How does a binder grip a surface that is oily in one place and charged right beside it? The site on this target, an Rrf2-linked NADH-flavin reductase from Campylobacter, combines aromatic and aliphatic side chains, glycine-rich loops and a strand bearing aspartates. A partner must cover the nonpolar parts without burying polar groups unpaired.

Target: MAAHLVNLLEGTSTRLIVVGGAGTLFVDSKGTMLMDTPDFPAAYMGVVKATAESYFELKGSTNVLWTYVSPAGDYDANGARTGKYVLGGDDLILNSKNESYISYADLALAIIDELKNKKFIQKRFTAVCERA

Starting nanobody: EVQLVESGGGLVQPGGSLRLSCAASGGTSGSAIWGWFRQAPGKEREFVAAIDGATGRTAYADSVKGRFTISADNSKNTAYLQMNSLKPEDTAVYYCAKHIWLRPPDWGQGTLVTVSS

Predicted starting complex, target first:
């Protein structure tokens, strides 16, 4: 999927926003990804690797204005719109209650803000908010 | 704690269809990695299907590809397994599981599917 979109958008000014998963977020300074931690259930590795494939396909591109968005580990469809999210880059981050949590509504706000702020062109970001 | 309740199991003839549901309560109503597993009498529990609720990406065991479809409705905190073209070898107790990152997986108590003439 992502490799096809990269070929299509190469050399254009179109922004490509891909919302992926949390599995490729780093959990330590040694480069351990969340999906590679020993407590992650092996049965789910196939689906998580499929999700992660888009990130690695985008990461190799210098000719597309991509941004990959990793939701927090707990991505809540019915969570409140707080309007107060905290941005991170490639590393897993936690809210004030030590939760990796974001509502759909606050992540959508973070994406809209990125379209204005252009902080993560050819980068990945993550976001957390407080559980309301 | 999160509680998962499966439903939709029953007796069906070969070639028939069933739709299983798995409703979660007691946790966030958010997206997660959902899985369906099954255990036939005298066999180990085996993977059937998974969906990444954040992206919609899916994976299936080879034995069910093309016949079973996993889906999720994140706002309802519910996953589904549509089972078509059922065969006697699909007879098993079907378990759903829900995994939110950084937490142990949660499991349902299972629903019995019997495929028999």
């Amino acid at each position: 999927m992502a490799a096809h979109l990269v070929n299509l958008l190469e050399g254009t000014s179109t922004r490509l926003i891909v919302v992926g998963g949390a599995g490729t977020l780093f959990v330590d300074s040694k480069g351990t990804m969340l999906m590679d931690t020993p407590d992650f259930p092996a049965a789910y590795m196939g689906v998580v690797k499929a999700t992660a494939e888009s990130y690695f396909e985008l990461k190799g591109s210098t000719n597309v204005l991509w941004t990959y968005v990793s939701p927090a580990g707990d991505y809540d469809a019915n969570g409140a719109r707080t309007g107060k999210y905290v941005l991170g880059g490639d590393d897993l981050i936690l809210n004030s209650k030590n939760e990796s949590y974001i509502s759909y509504a606050d992540l959508a706000l973070a994406i809209i803000d990125e379209l204005k702020n252009k902080k993560f062109i050819q980068k990945r970001f993550t976001a957390v908010c407080e559980r309301a | 704690e999160v509680q998962l309740v499966e439903s939709g199991g029953g007796l069906v003839q070969p070639g028939g269809s069933l739709r299983l549901s798995c409703a979660a309560s007691g946790g966030t109503s958010g997206s997660a990695i959902w899985g369906w597993f099954r255990q036939a009498p005298g066999k180990e529990r085996e993977f059937v299907a998974a969906i990444d609720g954040a992206t919609g990406r899916t994976a299936y065991a080879d034995s069910v590809k093309g016949r079973f479809t996993i889906s999720a409705d994140n706002s309802k905190n519910t996953a589904y397994l549509q089972m078509n073209s059922l065969k006697p070898e699909d007879t098993a107790v079907y378990y759903c599981a829900k995994h939110i990152w950084l937490r142990p997986p949660d499991w349902g108590q299972g629903t019995l599917v019997t495929v028999s003439s």

Every structure and outcome here is computed, and none has been confirmed by experiment. Numbering runs sequentially along each chain and follows no antibody scheme. Each candidate is compared with the baseline, the best design so far. Mutated residues belong to the binder, and the residues they touch belong to the target.

## Candidate 1: position 101

We begin with phenylalanine in place of Trp101, a CDR3 residue that packs against target Ala22, Gly23, Leu34, Met35, Phe40, Val48 and Gly73. The thing to know about this mutation is that it leaves the predicted interaction about the same. The smaller ring loses Met35 and Val48 but keeps the rest, so it probably fills enough of this nonpolar pocket. The baseline stands.

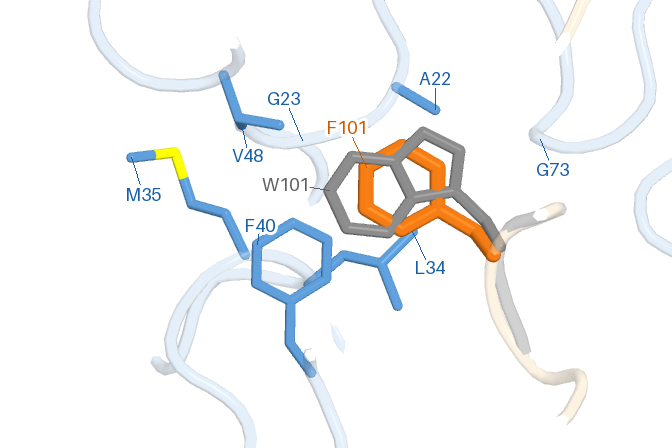
Phenylalanine in place of Trp101 near target Leu34, Met35, Phe40 and Val48, with the old side chain gray, the new one orange and target residues blue. Throughout, dashed lines are the polar contacts of just the one model drawn; a bond that most other predictions lack is treated as absent in the text.

## Candidate 2: positions 54, 55, 101 and 102

CDR2 takes glutamine in place of Ala54, which grazes target Gly20 and Tyr75, and leucine in place of Thr55, which touches Gly20 and hydrogen-bonds to Thr51. CDR3 takes alanine in place of the pocket-filling Trp101 and glutamate in place of Leu102, which rests on Leu34 and Leu92. Applied to this binder, the set is predicted to be very detrimental to binding. No reliable pose emerges. An emptied pocket and a charge beside leucines are plausible causes, though neither is isolated.

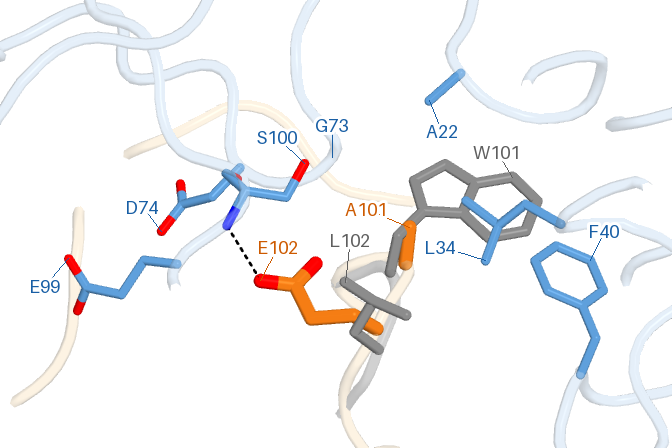
Alanine in place of Trp101 and glutamate in place of Leu102, with target Ala22, Leu34, Phe40 and Glu99.

## Candidate 3: position 33

Next comes arginine in place of Ile33, a CDR1 residue lying against target Phe40 and Tyr44. Per the model, this probably lowers affinity sharply. The binder cannot be placed with confidence, likely because a long, charged side chain fits poorly where a compact hydrocarbon meets aromatic rings.

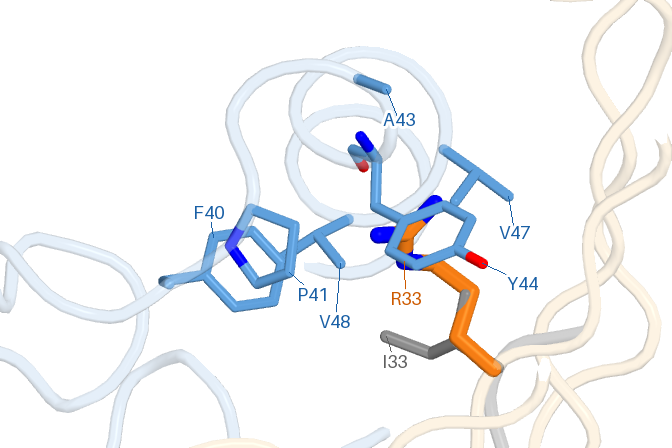
Arginine in place of Ile33, laid onto the earlier pose near target Phe40, Tyr44 and Val47.

## Candidate 4: position 53

Consider tryptophan in place of Gly53, a CDR2 residue that only brushes target Tyr104. It seems that this mutation is favorable to predicted binding, and it enters the baseline. Trp53 has no steady target contact, so direct packing does not explain the gain. The effect may be indirect, since CDR1 rearranges: binder Ser29 switches from target Asp76 to Asp74, and Gly30 replaces Ser31 in pairing with the backbone of target Tyr75.

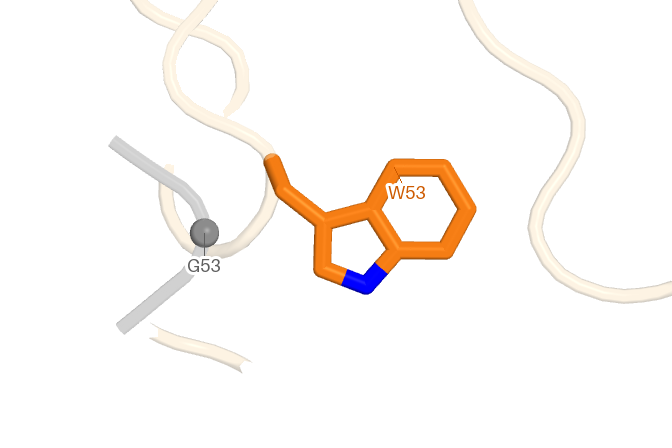
Tryptophan in place of Gly53, with no target residue close enough to draw.

## Candidate 5: positions 28, 29, 50 and 52

CDR1 takes arginine in place of Thr28 and phenylalanine in place of Ser29, which between them hydrogen-bond along target Asp74 to Asn78. CDR2 takes isoleucine in place of Ala50, which touches Tyr44, and threonine in place of Asp52, which meets Val47 and bonds to Thr51. Relative to the baseline, these make a far poorer predicted binder, with no dependable pose. Added bulk and lost hydrogen bonds may both contribute.

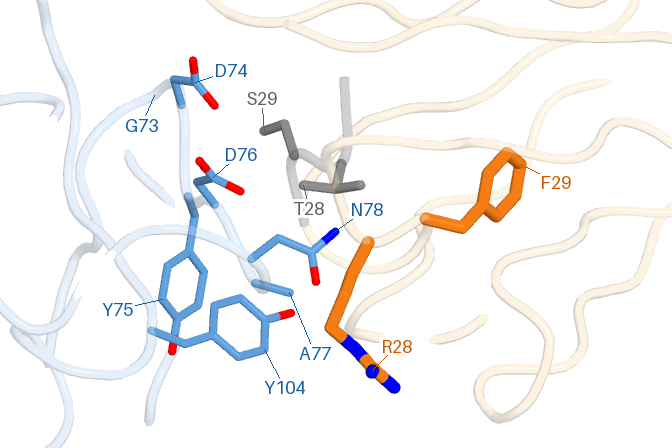
Arginine in place of Thr28 and phenylalanine in place of Ser29, beside target Asp74, Tyr75, Asp76 and Asn78.

## Candidate 6: positions 30 and 52

Here we have serine in place of Gly30, the backbone partner of target Tyr75, and glutamate in place of Asp52, which contacts Val47 and Thr51. The thing to know about this pair is that it weakens the predicted interaction. Glu52 preserves the old contacts, whereas Ser30 loses the backbone pairing, making it the likelier cause.

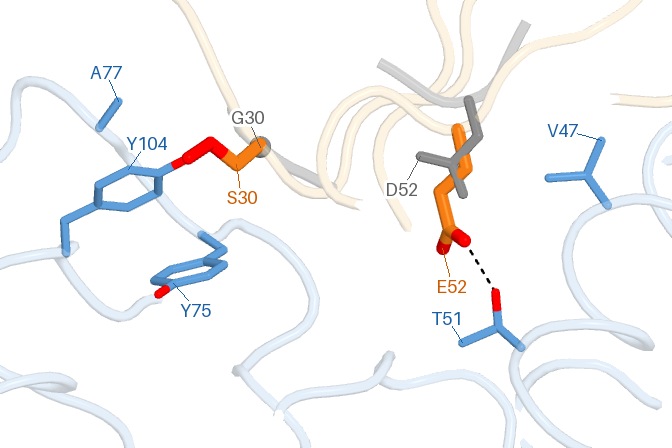
Serine in place of Gly30 and glutamate in place of Asp52, with target Val47, Thr51 and Tyr75.

## Candidate 7: position 30

Now serine in place of Gly30, the partner of target Tyr75, appears alone. Applied to this binder, it is predicted to be detrimental. Ser30 bonds to target Asp74, but the backbone pairing goes and binder Ser29 shifts toward Asp76. In this setting, the side-chain bond apparently does not repay the rearrangement.

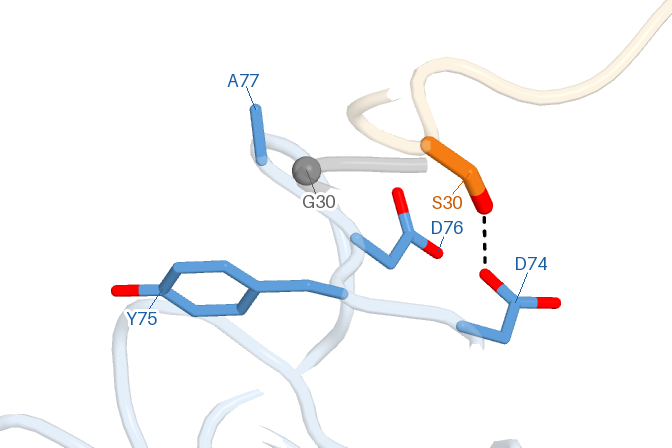
Serine in place of Gly30 near target Asp74, Tyr75 and Asp76, with the old binder laid onto the new pose.

## Candidate 8: positions 31 and 99

Take isoleucine in place of Ser31, which lightly touches target Ala72, Gly73 and Tyr75, with asparagine in place of His99. That CDR3 histidine packs on Phe40, Pro41 and Tyr44 and hydrogen-bonds to Tyr44. Per the model, the pair probably lowers affinity greatly. The pose becomes uncertain, perhaps because isoleucine crowds the target backbone or because asparagine offers no ring to the aromatic patch.

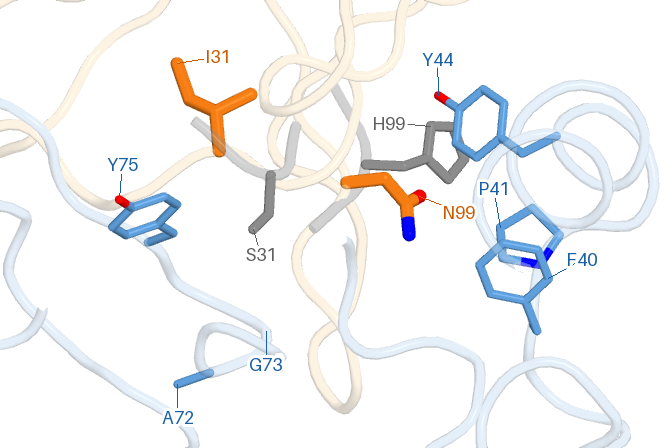
Isoleucine in place of Ser31 and asparagine in place of His99, with target Phe40, Pro41, Tyr44 and Tyr75.

## Candidate 9: positions 29 and 102

This candidate has glycine in place of Ser29, which bonds to target Asp74 and Tyr75, and alanine in place of Leu102, which packs on Leu34 and Leu92 and bonds through its backbone to Asp39. It seems that the pair is strongly unfavorable to predicted binding. Both shortened residues barely reach the target, so polar and nonpolar contacts fade together, and either loss could matter.

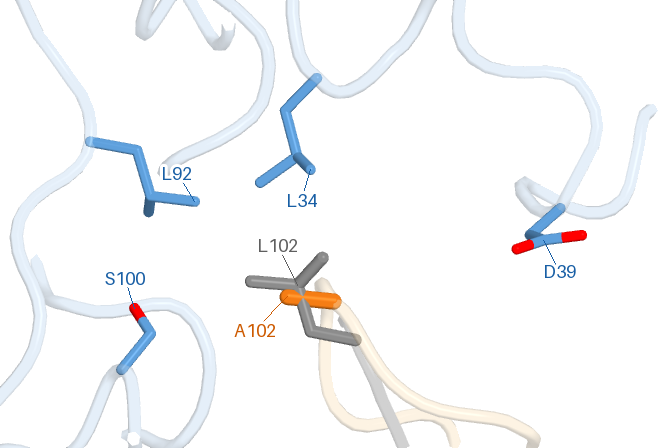
Alanine in place of Leu102, with target Leu34, Asp39 and Leu92.

## Candidate 10: positions 30 and 99

Serine in place of Gly30, which pairs with target Tyr75, returns alongside tyrosine in place of His99, which lies on Phe40, Pro41 and Tyr44. Relative to the baseline, these make a better predicted binder, and both are kept. Tyr99 covers the same patch without histidine's hydrogen bond. Ser30 bonds to target Asp74, and binder Ser31 regains the pairing with Tyr75. Since serine alone was unfavorable, tyrosine appears to drive the gain, perhaps through its larger ring.

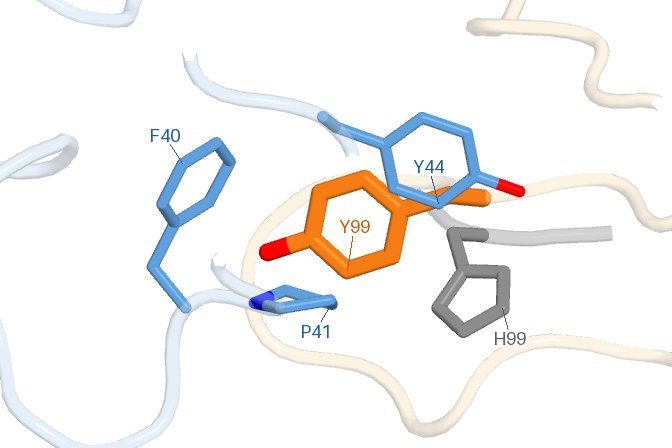
Tyrosine in place of His99, against target Phe40, Pro41 and Tyr44.

## Candidate 11: positions 28, 35, 99 and 101

CDR1 takes valine in place of Thr28, now skimming target Asp76 and Arg131, and serine in place of Gly35, which grazes Tyr44. CDR3 takes lysine in place of Tyr99 on the aromatic patch and leucine in place of Trp101 in the pocket. The thing to know about this set is that it weakens the predicted interaction. Ser35 gains a bond to Tyr44, but Val28 holds no steady contact, Lys99 keeps only Tyr44 and Leu101 only Phe40. The lost ring packing probably outweighs the new bond.

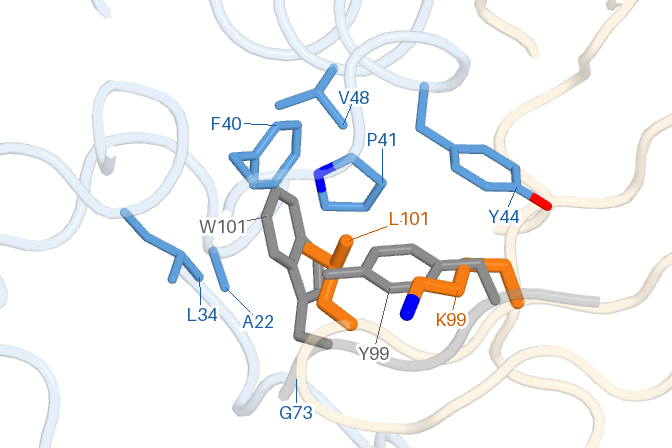
Lysine in place of Tyr99 and leucine in place of Trp101, with target Leu34, Phe40, Pro41 and Tyr44.

## Candidate 12: positions 30 and 51

Next is valine in place of Ser30, which bonds to target Asp74, with tyrosine in place of Ile51, a CDR2 residue scarcely touching Val47. Applied to this binder, the pair is predicted to be detrimental. Val30 packs on target Ala77 but has no hydroxyl for Asp74, and Tyr51 finds no stable partner. Binder Asp52 also loses its bond to target Thr51, so either loop may be responsible.

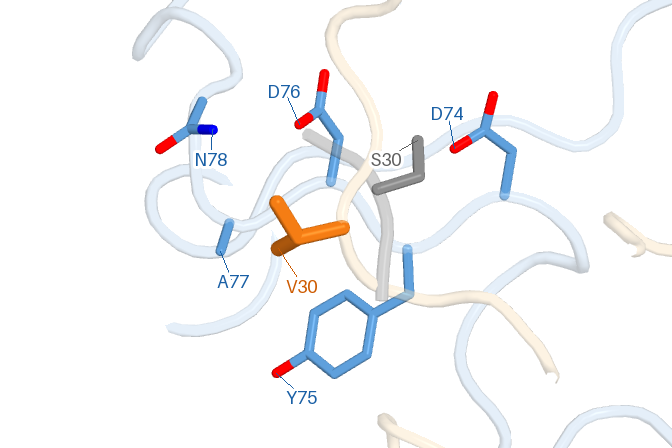
Valine in place of Ser30, beside target Asp74, Asp76 and Ala77.

## Candidate 13: positions 31 and 99

Consider glycine in place of Ser31, which pairs with target Tyr75 and both bonds to and packs on Tyr104, with histidine in place of Tyr99 on the aromatic patch. Per the model, these probably lower affinity sharply. Gly31 keeps the backbone pairing but loses Tyr104, while His99 touches the same residues as tyrosine. Candidate 10 points to the histidine, though the contacts hardly explain so large a drop.

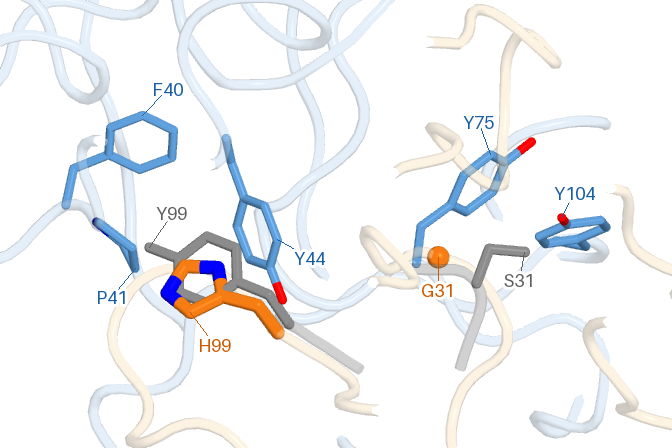
Glycine in place of Ser31 and histidine in place of Tyr99, with target Phe40, Tyr44, Tyr75 and Tyr104.

## Candidate 14: positions 30 and 99

Here we have glycine in place of Ser30, the partner of target Asp74, and phenylalanine in place of Tyr99, which covers Phe40, Pro41 and Tyr44. It seems that this pair is unfavorable to predicted binding. Phe99 keeps the packing, but the Asp74 bond disappears and binder Ser29 lets go of target Asn78. Either missing hydroxyl could be the reason.

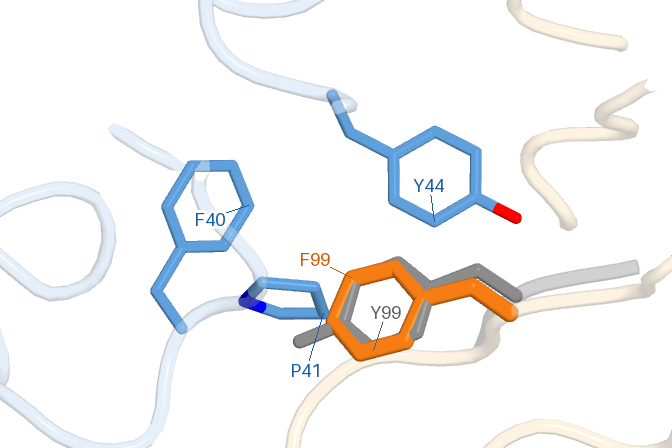
Phenylalanine in place of Tyr99, against target Phe40, Pro41 and Tyr44.

## Candidate 15: positions 31, 52, 55 and 57

This candidate has glycine in place of Ser31, which contacts target Tyr75 and Tyr104. CDR2 takes glutamate in place of Asp52 and alanine in place of Thr55, both hydrogen-bonded to Thr51. It also takes glutamate in place of Arg57, which packs on target Ala50 and Thr51, bonds to Ala50 and Ser54 and forms a salt bridge with Glu53. Relative to the baseline, these make a better predicted binder, and all are carried forward.

Gly31 keeps the Tyr75 pairing and adds a backbone bond to Asp74. Glu52 makes only glancing contact, Ala55 rests on Gly20, and Glu57 still packs on target Ala50 and Thr51. Elsewhere, binder Ala54 reaches target Pro71, and framework Asn74 bonds to target Tyr104. A closer fit may offset the polar bonds CDR2 gives up, but no single mutation can be credited.

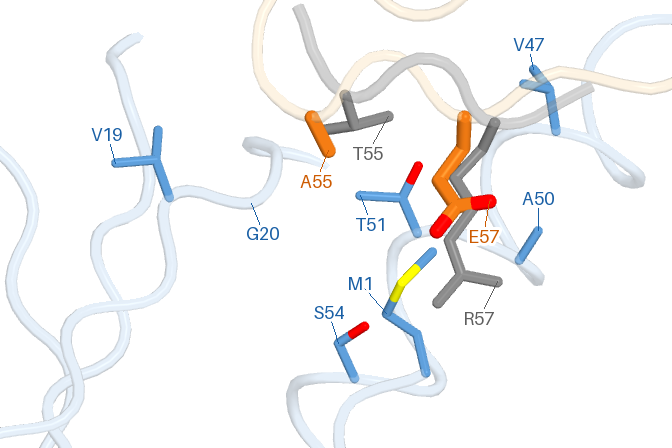
Alanine in place of Thr55 and glutamate in place of Arg57, with target Gly20, Ala50, Thr51 and Ser54.

## Candidate 16: positions 31 and 101

Take serine in place of Gly31, whose backbone bonds to target Asp74 and Tyr75, and phenylalanine in place of Trp101, which fills the pocket and pairs with the Gly73 backbone. The thing to know about this pair is that it weakens the predicted interaction. All those backbone bonds vanish, along with the packing on Met35 and Val48. Phenylalanine was neutral earlier, which casts suspicion on serine, although the surrounding sequence has since changed.

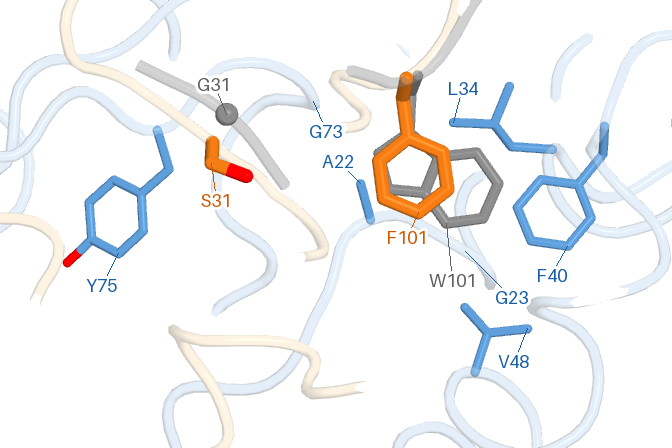
Serine in place of Gly31 and phenylalanine in place of Trp101, with target Phe40, Val48, Gly73 and Tyr75.

## Candidate 17: positions 28, 30, 57 and 99

CDR1 takes tyrosine in place of Thr28, now bonded to target Arg131, and lysine in place of Ser30, which contacts Asp74 and Asp76. With them come lysine in place of Glu57, on target Ala50 and Thr51, and methionine in place of Tyr99, on the aromatic patch. Applied to this binder, the set is predicted to be very detrimental. Lys57 and Met99 keep their packing partners, but both CDR1 positions lose their hydrogen bonds. Lys30 forms no salt bridge despite the nearby aspartates, suggesting that opposite charge is little help without suitable geometry.

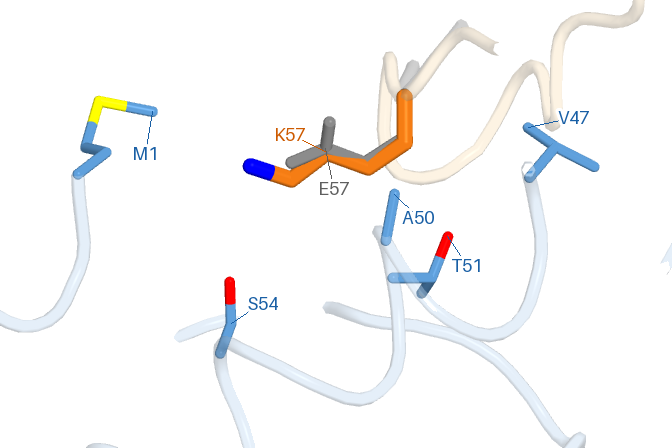
Lysine in place of Glu57, with target Val47, Ala50, Thr51 and Ser54.

## What the predictions favor

Candidate 15 is the best design overall, with a confidently modelled interface and far better predicted binding than the start. It carries the new residues Ser30, Gly31, Glu52, Trp53, Ala55, Glu57 and Tyr99.

Final nanobody: EVQLVESGGGLVQPGGSLRLSCAASGGTSSGAIWGWFRQAPGKEREFVAAIEWAAGETAYADSVKGRFTISADNSKNTAYLQMNSLKPEDTAVYYCAKYIWLRPPDWGQGTLVTVSS

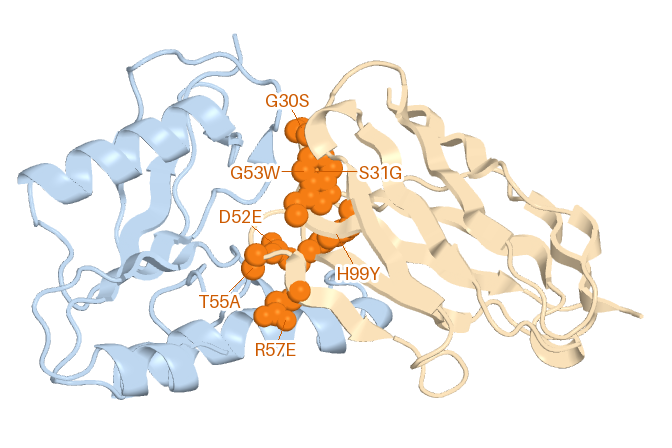
The final complex, with the target pale blue, the binder pale orange and side chains that differ from the start as orange spheres.

The predictions favor an aromatic core in CDR3. Binder position 101 needs a large ring for the pocket around target Leu34 and Phe40, with tryptophan retained and phenylalanine tolerated in the starting design. Tyrosine is preferred at 99, against target Phe40, Pro41 and Tyr44. Nonpolar Ile33 and Leu102 flank this core, and framework Phe37 and Phe47 cover target Ala43.

Along target Asp74 to Asp76, the favored CDR1 is small and able to hydrogen-bond: Ser29, Ser30 when accompanied by Tyr99, and Gly31 in the company of the CDR2 mutations. That CDR2 packs with alanines at 50, 54, 55 and 59 and needs no salt bridge, while Trp53 helps without steady contact.

The changes to avoid are arginine at 33, loss of the rings at 99 and 101, shortening or charging Leu102, and bulk at positions 28 to 31. Only the first is tested alone, so the others are inferences from combined mutations.